The target was a DUF2922 domain-containing protein from Macrococcus.

Target sequence: MKPVLAYYLLHTIQLHHREPLTYEQLKNLTVNPLSEIEEQHFDAEIARLKQEKLITLDSAITLTFTGEAVLQQHKADLKFNEED

Starting antibody Fv, numbered sequentially along each chain: VH: DVQLQESGPSLVKPSQTLSLTCSVTGDSITRGFWSWIRKFPGNRLEYMGYVATSDYTFYNPSLKSRISITRDTSKNQYYLDLNSVTTEDTATYYCANPGNGYWGQGTLVTVSA VL: DIVLTQSPATLSVTPGNSVSLSCRASQSVLRFLHWYQQKSHESPRLLIKAASWRVSGIPSRFSGSGSGTDFTLSINSVETEDFGMYFCQQDFISSSTFGGGTKLEIK

The predicted pose of the binder on its target:
């Protein structure tokens, strides 16, 4: 689930760059009945993204320049049509 | 406040290149996804493409090699070039960062002999 | 391309009543589905992003729900200024697409 979860998180953070989300707000958007993502996977993935310097996590979460570059590569390469 | 403003010709002849400029104030275009979107008669919206960080571009496959989107970060402007236009390219053209709610006012471009 | 199908095409409503607008995607877009309002002679106005996040300044009578392929925009107690076109957009993949729209008109 890692590449899809990483993409989901980076994309969501970018969508809110003008009004950055707190950790809890991002968790609530990510870990809910509609997303199929589990809380332990969320916490682990945020820690990984921070360690790879793709995000910053202070009072709110934002993408680094490197994180934005990773996001745009994912958007270009993704094929989510499972029937293919 | 972030403002986007389209500028360019309102009339272009078939087979020519349609060239538009988006001037952005209130935010820097060095980051994010800066798009062109057009609205055809009959309310159909088409996402044309974007320019992003490090001049990375994406173009709608339906436009293939006819489209070019570029930017000049020193002017905080980005541009649309659409080659070999036909009357089917008549539309209102918007520059936008739509996921963040930034839209220009739109400019009607008519392609006519 | 991911096709977004909006229904109904036209929705007639008396002010004060509530409505729901549907957007269905041909494949999962997770939560990356956005809702816009566009009135005559205006640019699209972002109402809801990421399926359910109401944009700052948008009245609380607007709400969004859904994920994957089935999404709904709800308007409780429609007001006269709400009439116009409503579009959904996915930006899950770079080849972003829009729905065909729902026209909300006075009954």
């Amino acid at each position: 689930m890692k590449p899809v979860l990483a993409y989901y998180l980076l994309h969501t953070i970018q969508l809110h760059h003008r009004e950055p989300l707190t950790y809890e707000q991002l968790k609530n958007l990510t870990v809910n009945p509609l997303s199929e993502i589990e809380e332990q996977h969320f916490d682990a993935e945020i820690a990984r993204l921070k360690q790879e310097k793709l995000i910053t996590l202070d009072s709110a979460i934002t993408l680094t320049f490197t994180g934005e570059a990773v996001l745009q590569q994912h958007k270009a390469d993704l094929k989510f049509n499972e029937e293919d | 406040d972030v403002q986007l403003q389209e500028s360019g010709p309102s009339l272009v002849k078939p087979s020519q290149t349609l060239s538009l400029t988006c001037s952005v104030t209130g935010d820097s275009i060095t980051r994010g996804f800066w798009s062109w979107i057009r609205k055809f008669p009959g309310n159909r919206l088409e996402y044309m493409g974007y320019v992003a960080t490090s001049d990375y571009t994406f173009y709608n496959p339906s436009l293939k090699s006819r489209i070019s989107i570029t930017r000049d970060t020193s002017k905080n402007q980005y541009y649309l070039d659409l080659n070999s236009v036909t009357t089917e390219d008549t539309a209102t053209y918007y520059c936008a960062n739509p996921g963040n709610g930034y839209w220009g006012q739109g400019t009607l471009v008519t392609v006519s002999a | 391309d991911i096709v977004l199908t909006q229904s109904p095409a036209t929705l007639s409503v008396t002010p004060g009543n509530s409505v729901s607008l549907s957007c269905r995607a041909s494949q999962s877009v997770l939560r990356f589905l956005h809702w816009y309002q566009q009135k005559s002679h205006e640019s699209p106005r972002l109402l809801i992003k990421a399926a359910s996040w109401r944009v700052s300044g948008i009245p609380s009578r607007f709400s969004g729900s859904g994920s994957g392929t089935d999404f709904t925009l709800s308007i409780n107690s429609v007001e006269t200024e709400d009439f116009g076109m409503y579009f959904c957009q996915q930006d899950f993949i770079s080849s972003s697409t829009f729905g065909g729209g729902t026209k909300l008109e006075i009954k």

All structures were computed, and the effect of each substitution was judged from a model's scoring of the interface, not from measurement.

## Light D91N

Light D91, in CDR-L3, hydrogen-bonded to target H11 through both backbone and side chain. With asparagine in its place, the variant was a poorer predicted binder than the starting design, which remained the reference. The complex could not be modelled reliably, but the loss of charge may have weakened the pairing with histidine.

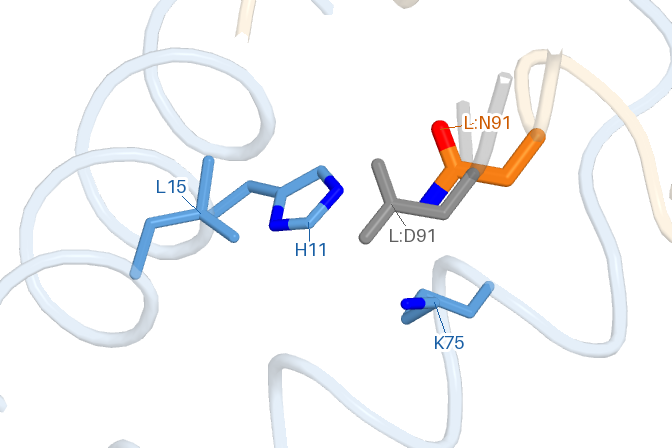
Light D91N, overlaid on the reference pose near target H11, L15 and K75, with the old side chain gray, the new one orange and target residues blue. These views use one predicted model apiece and draw its polar contacts as dashes; only those that persist from model to model count as bonds in the text.

## Light Q27S

Light Q27, in CDR-L1, lay against target N81 and hydrogen-bonded to its backbone. Substitution with serine was predicted to be harmful and was not kept. The variant's placement was uncertain, although serine is plausibly too short to reach as glutamine did.

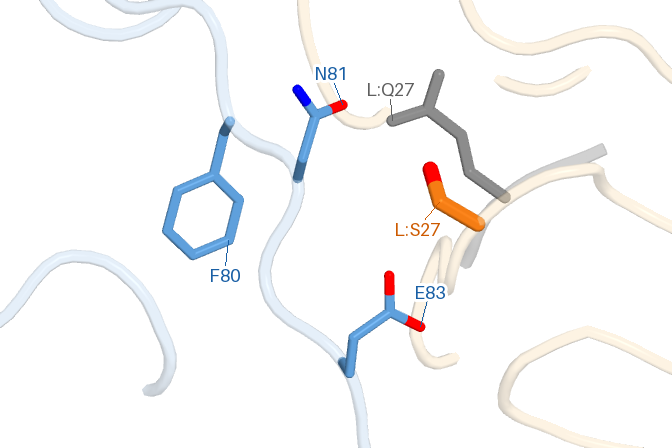
Light Q27S beside target F80, N81 and E83.

## Light R31N

Asparagine replaced light R31, a CDR-L1 residue that packed against target Y8 and hydrogen-bonded to it. This variant was inferior by the score, leaving the reference unchanged. No dependable structure emerged; a short, polar amide may cover the tyrosine ring poorly.

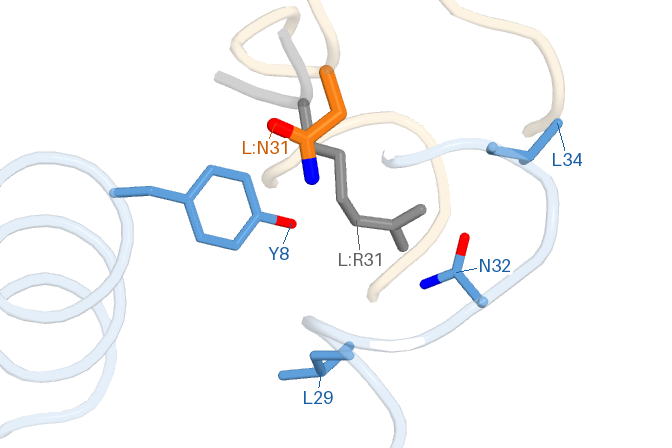
Light R31N, overlaid on the reference pose near target Y8, L29, N32 and L34.

## Heavy R31G and A52G

Heavy R31, in CDR-H1, formed a salt bridge with target E68, packed against F65 and E68, and hydrogen-bonded to the backbone of L63 and T64. Heavy A52, in CDR-H2, only grazed target Q72. Changing both to glycine was predicted to impair binding, and the pair was discarded. The binding mode was unresolved. Removal of arginine's many contacts was a likely cause, but could not be separated from the second substitution.

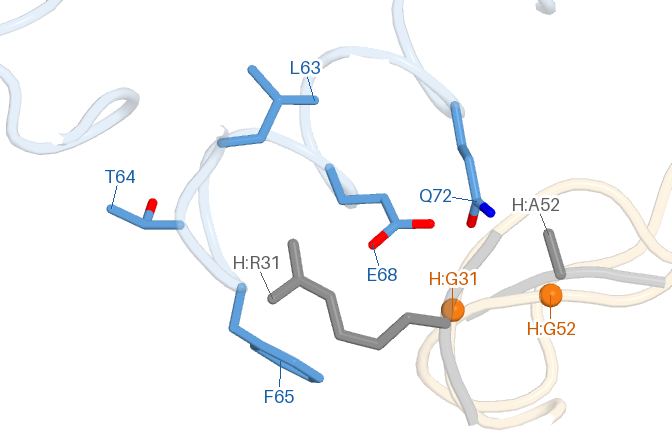
Heavy R31G and A52G with target L63, T64, F65, E68 and Q72.

## Heavy N100F and light I93V

Heavy N100, in CDR-H3, made only glancing contact with target Q14, L15, H17 and R18, while light I93, in CDR-L3, rested on target L78. The variant carrying phenylalanine and valine at these positions was a far better predicted binder and became the reference.

Heavy F100 packed against target Q14 and H17, and light V93 retained the L78 contact. Elsewhere, heavy D1 gained a salt bridge with target R18, and light R31 lost its hydrogen bond to target Y8. Fuller packing by the ring may have contributed, although neither substitution was tested alone.

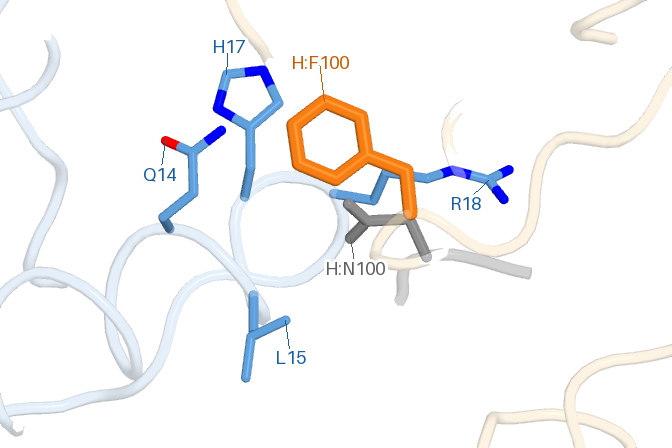
Heavy N100F beside target Q14, L15, H17 and R18.

## Heavy R31S and Y56N

Serine replaced heavy R31, which still engaged target L63, F65 and E68, and asparagine replaced heavy Y56, a CDR-H2 residue lying against target Q72. The result was markedly inferior by the score and was dropped. No trustworthy arrangement was obtained, but shortening both side chains probably removed support along the target helix bearing E68 and Q72.

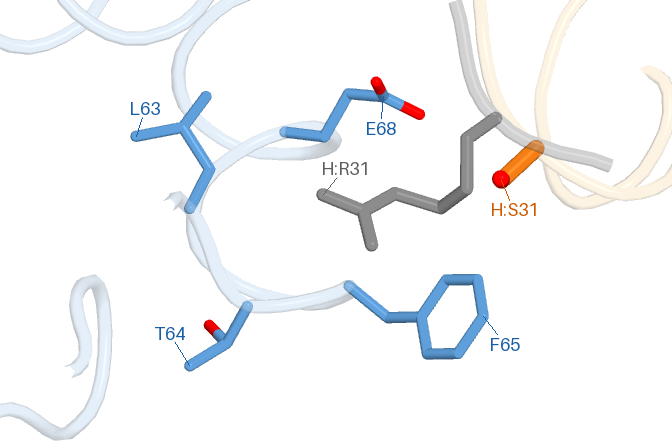
Heavy R31S, overlaid on the reference pose near target L63, T64, F65 and E68.

## Light R31V

Light R31, which now only packed against target Y8, was changed to valine. The substitution was predicted to be harmless but offered no gain, so arginine stayed. Valine preserved the Y8 contact, while the salt bridge from heavy D1 to target R18 and a hydrogen bond from light S94 to the target K75 backbone disappeared. Nonpolar contact with Y8 may matter more here than charge, which would also fit the asparagine result, though that came from an earlier reference.

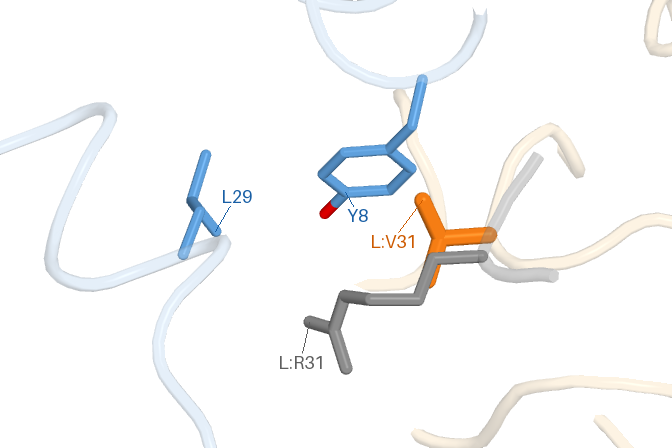
Light R31V beside target Y8 and L29.

## Heavy R31S and light R54Q

Serine again replaced heavy R31, the partner of target L63, F65 and E68, this time alongside glutamine at light R54, a CDR-L2 position without persistent target contact. The combination was predicted to be harmful, and the reference stood.

Heavy S31 kept only the F65 contact, and light Q54 made no stable contact. Heavy D27 gained a hydrogen bond to target H17, while light S94 lost its bond to target K75. The missing E68 salt bridge and L63 hydrogen bond offered the likeliest explanation, although an indirect effect of light R54Q was not excluded.

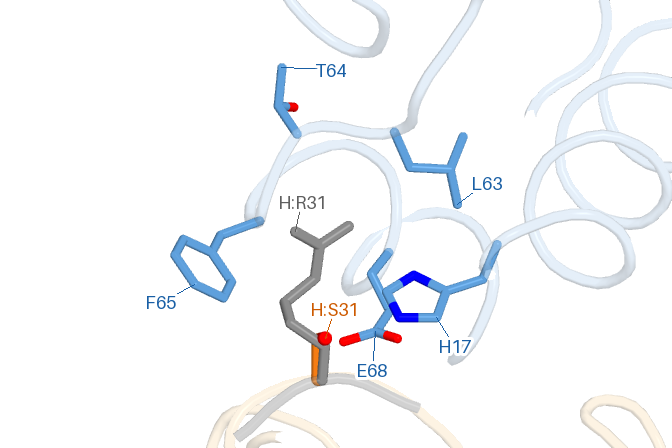
Heavy R31S with target H17, L63, T64, F65 and E68.

## Heavy F100P

Heavy F100, packed against target Q14 and H17, was replaced by proline. This gave a poorer predicted binder, which was set aside. Proline touched only H17, and heavy F33 also lost contact with target Q14. It may have given up the ring's packing without offering a polar interaction in return.

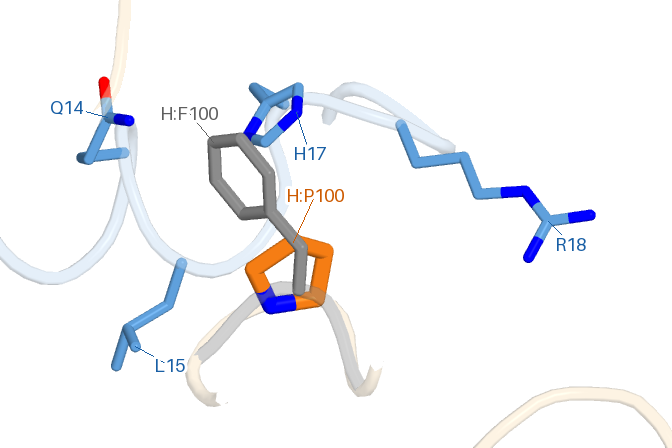
Heavy F100P beside target Q14, L15, H17 and R18.

## Heavy R31Y

Tyrosine alone was substituted for heavy R31, with its salt bridge to target E68, hydrogen bond to L63 and packing against F65. The change was predicted to impair binding and was not retained.

The ring lay against target H17, L63, F65 and E68, and heavy A52 settled against target Q72. However, both polar interactions of arginine were gone, as was the salt bridge from heavy D1 to target R18. Broader packing apparently could not replace a positive charge beside E68, consistent with the glycine and serine variants.

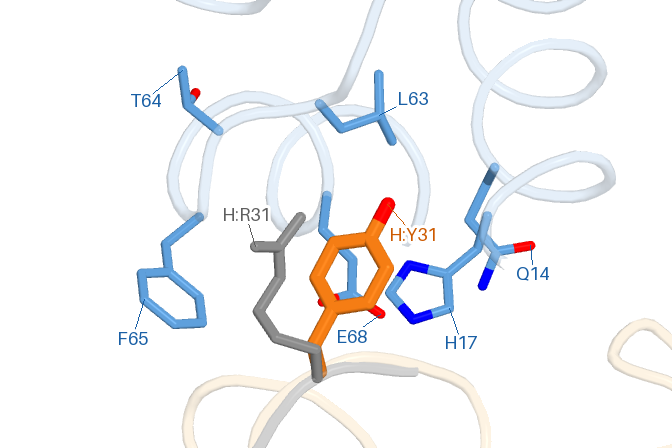
Heavy R31Y among target Q14, H17, L63, T64, F65 and E68.

## Heavy G32N and A52Q

Heavy G32, in CDR-H1, hydrogen-bonded through its backbone to target E68, and heavy A52 lay at the margin of target Q72. Introducing asparagine and glutamine, respectively, produced a much poorer predicted binder, so neither was kept. The model could not place this variant with confidence. Larger side chains may have crowded a close approach to the helix, or the loop may have needed glycine's conformational freedom.

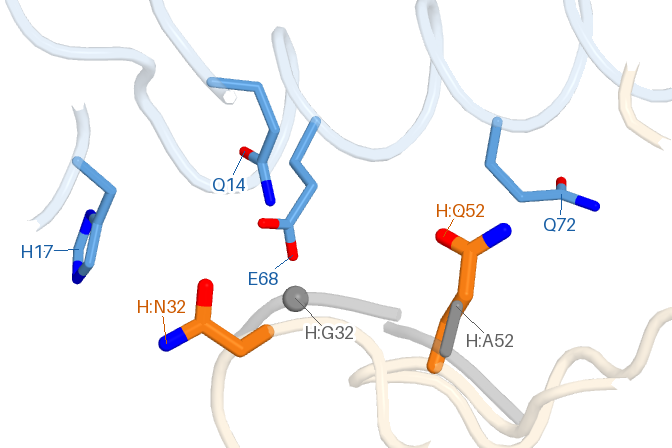
Heavy G32N and A52Q, overlaid on the reference pose near target Q14, H17, E68 and Q72.

## Light F32Y and F92M

Light F32, in CDR-L1, nestled against target Y8, H11 and L15. Light F92, in CDR-L3, packed against target Y7 and formed a backbone hydrogen bond with it. Their replacement by tyrosine and methionine was predicted to be very harmful, and both phenylalanines stayed. The geometry remained uncertain; a hydroxyl in a largely nonpolar site, the loss of a ring beside Y7, or both could have been responsible.

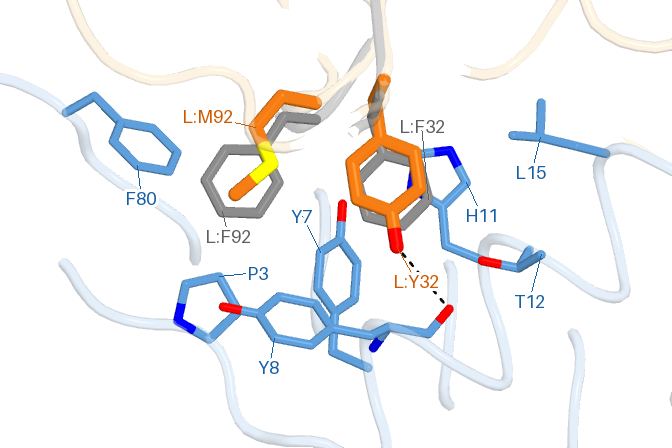
Light F32Y and F92M with target P3, Y7, Y8, H11, T12, L15 and F80.

## Heavy F100D

Aspartate was next tried in place of heavy F100, the ring lying against target Q14 and H17. The variant was superior by the score and became the reference.

Heavy D100 hydrogen-bonded to target H17 and packed against H17 and R18, although heavy D1 lost its R18 salt bridge and heavy F33 its Q14 contact. A carboxylate probably suited this histidine and arginine patch better than a ring did, supplying a charge that asparagine and proline also lacked.

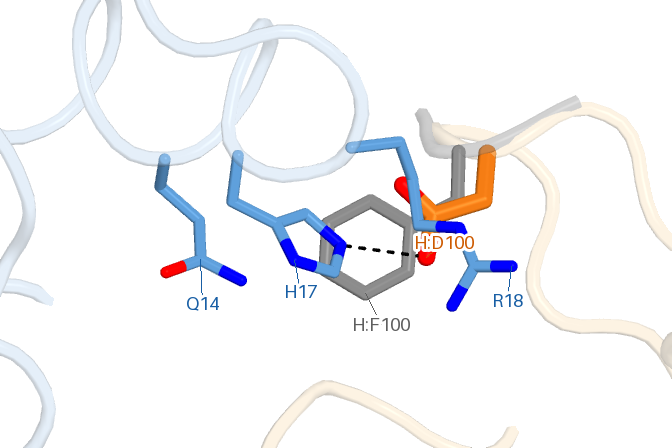
Heavy F100D beside target Q14, H17 and R18.

## Heavy Y102P

Heavy Y102, in CDR-H3, lay against target R18. Its substitution with proline was predicted to improve binding and was carried forward into a new reference.

Proline maintained the contact, heavy V2 joined it against target R18, and heavy F33 gained packing with target Q14 and L71. Heavy D100 moved off target H17 and was now salt-bridged to R18. The smaller, more rigid residue may have let the loop settle more favorably around that arginine.

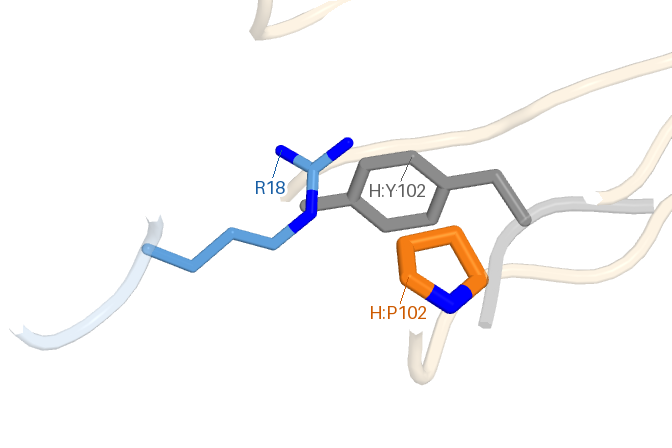
Heavy Y102P beside target R18.

## Heavy D27W

Heavy D27, in CDR-H1, formed a salt bridge with target R18 and was changed to tryptophan. The variant was inferior by the score and was not adopted. The indole packed against target H17 and R18, while heavy D100 returned to hydrogen bonding and packing with H17, giving up its own R18 salt bridge. The added packing probably did not compensate for losing both charge pairs.

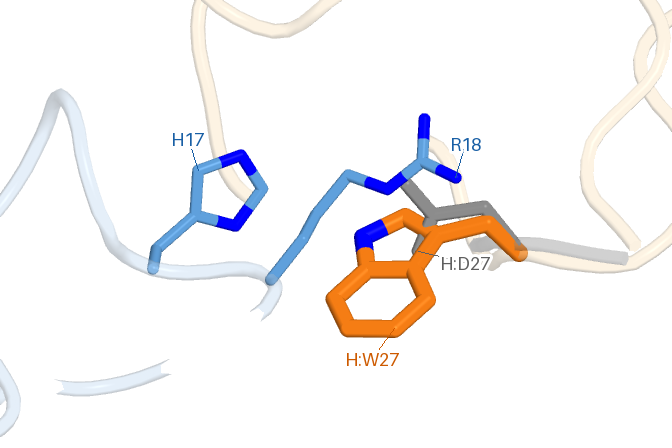
Heavy D27W beside target H17 and R18.

## The resulting design

The best design carried heavy N100D, heavy Y102P and light I93V. It was a far better predicted binder than the starting design, although its interface was modelled with only moderate confidence.

Final sequence: VH: DVQLQESGPSLVKPSQTLSLTCSVTGDSITRGFWSWIRKFPGNRLEYMGYVATSDYTFYNPSLKSRISITRDTSKNQYYLDLNSVTTEDTATYYCANPGDGPWGQGTLVTVSA VL: DIVLTQSPATLSVTPGNSVSLSCRASQSVLRFLHWYQQKSHESPRLLIKAASWRVSGIPSRFSGSGSGTDFTLSINSVETEDFGMYFCQQDFVSSSTFGGGTKLEIK

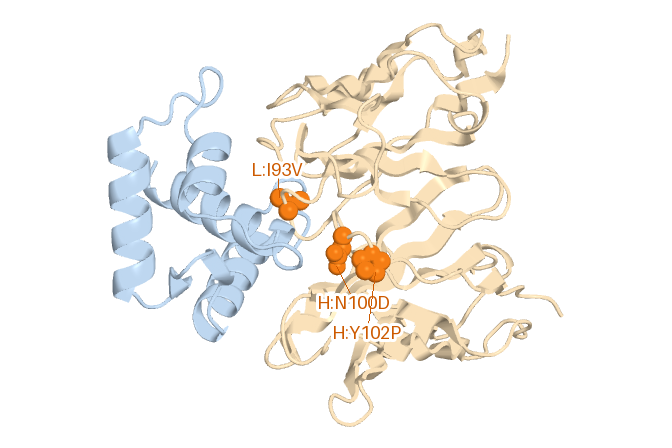
The final complex, with the target pale blue, the binder pale orange and side chains differing from the start as orange spheres.

The predictions favored complementary charge at two sites. Target R18 was best served by aspartates at heavy 27 and 100, with proline at heavy 102 packing alongside. Target E68 favored arginine at heavy 31, supported by hydrogen bonds from heavy T53 and the heavy G32 backbone. Small residues at heavy 32 and 52 and tyrosine at heavy 56 appeared worth keeping, though they were changed only in paired substitutions.

On the light chain, the predictions favored aspartate at 91, paired with target H11 and K75, and glutamine over serine at 27. Target Y7, Y8 and L15 appeared to suit nonpolar contact, supplied by light F32 and F92, again tested only together, and by arginine or valine at light 31. The changes to avoid, by these predictions, were exchanging a salt bridge for aromatic bulk, shortening side chains that reached polar partners, and crowding the approach to the target's E68 helix.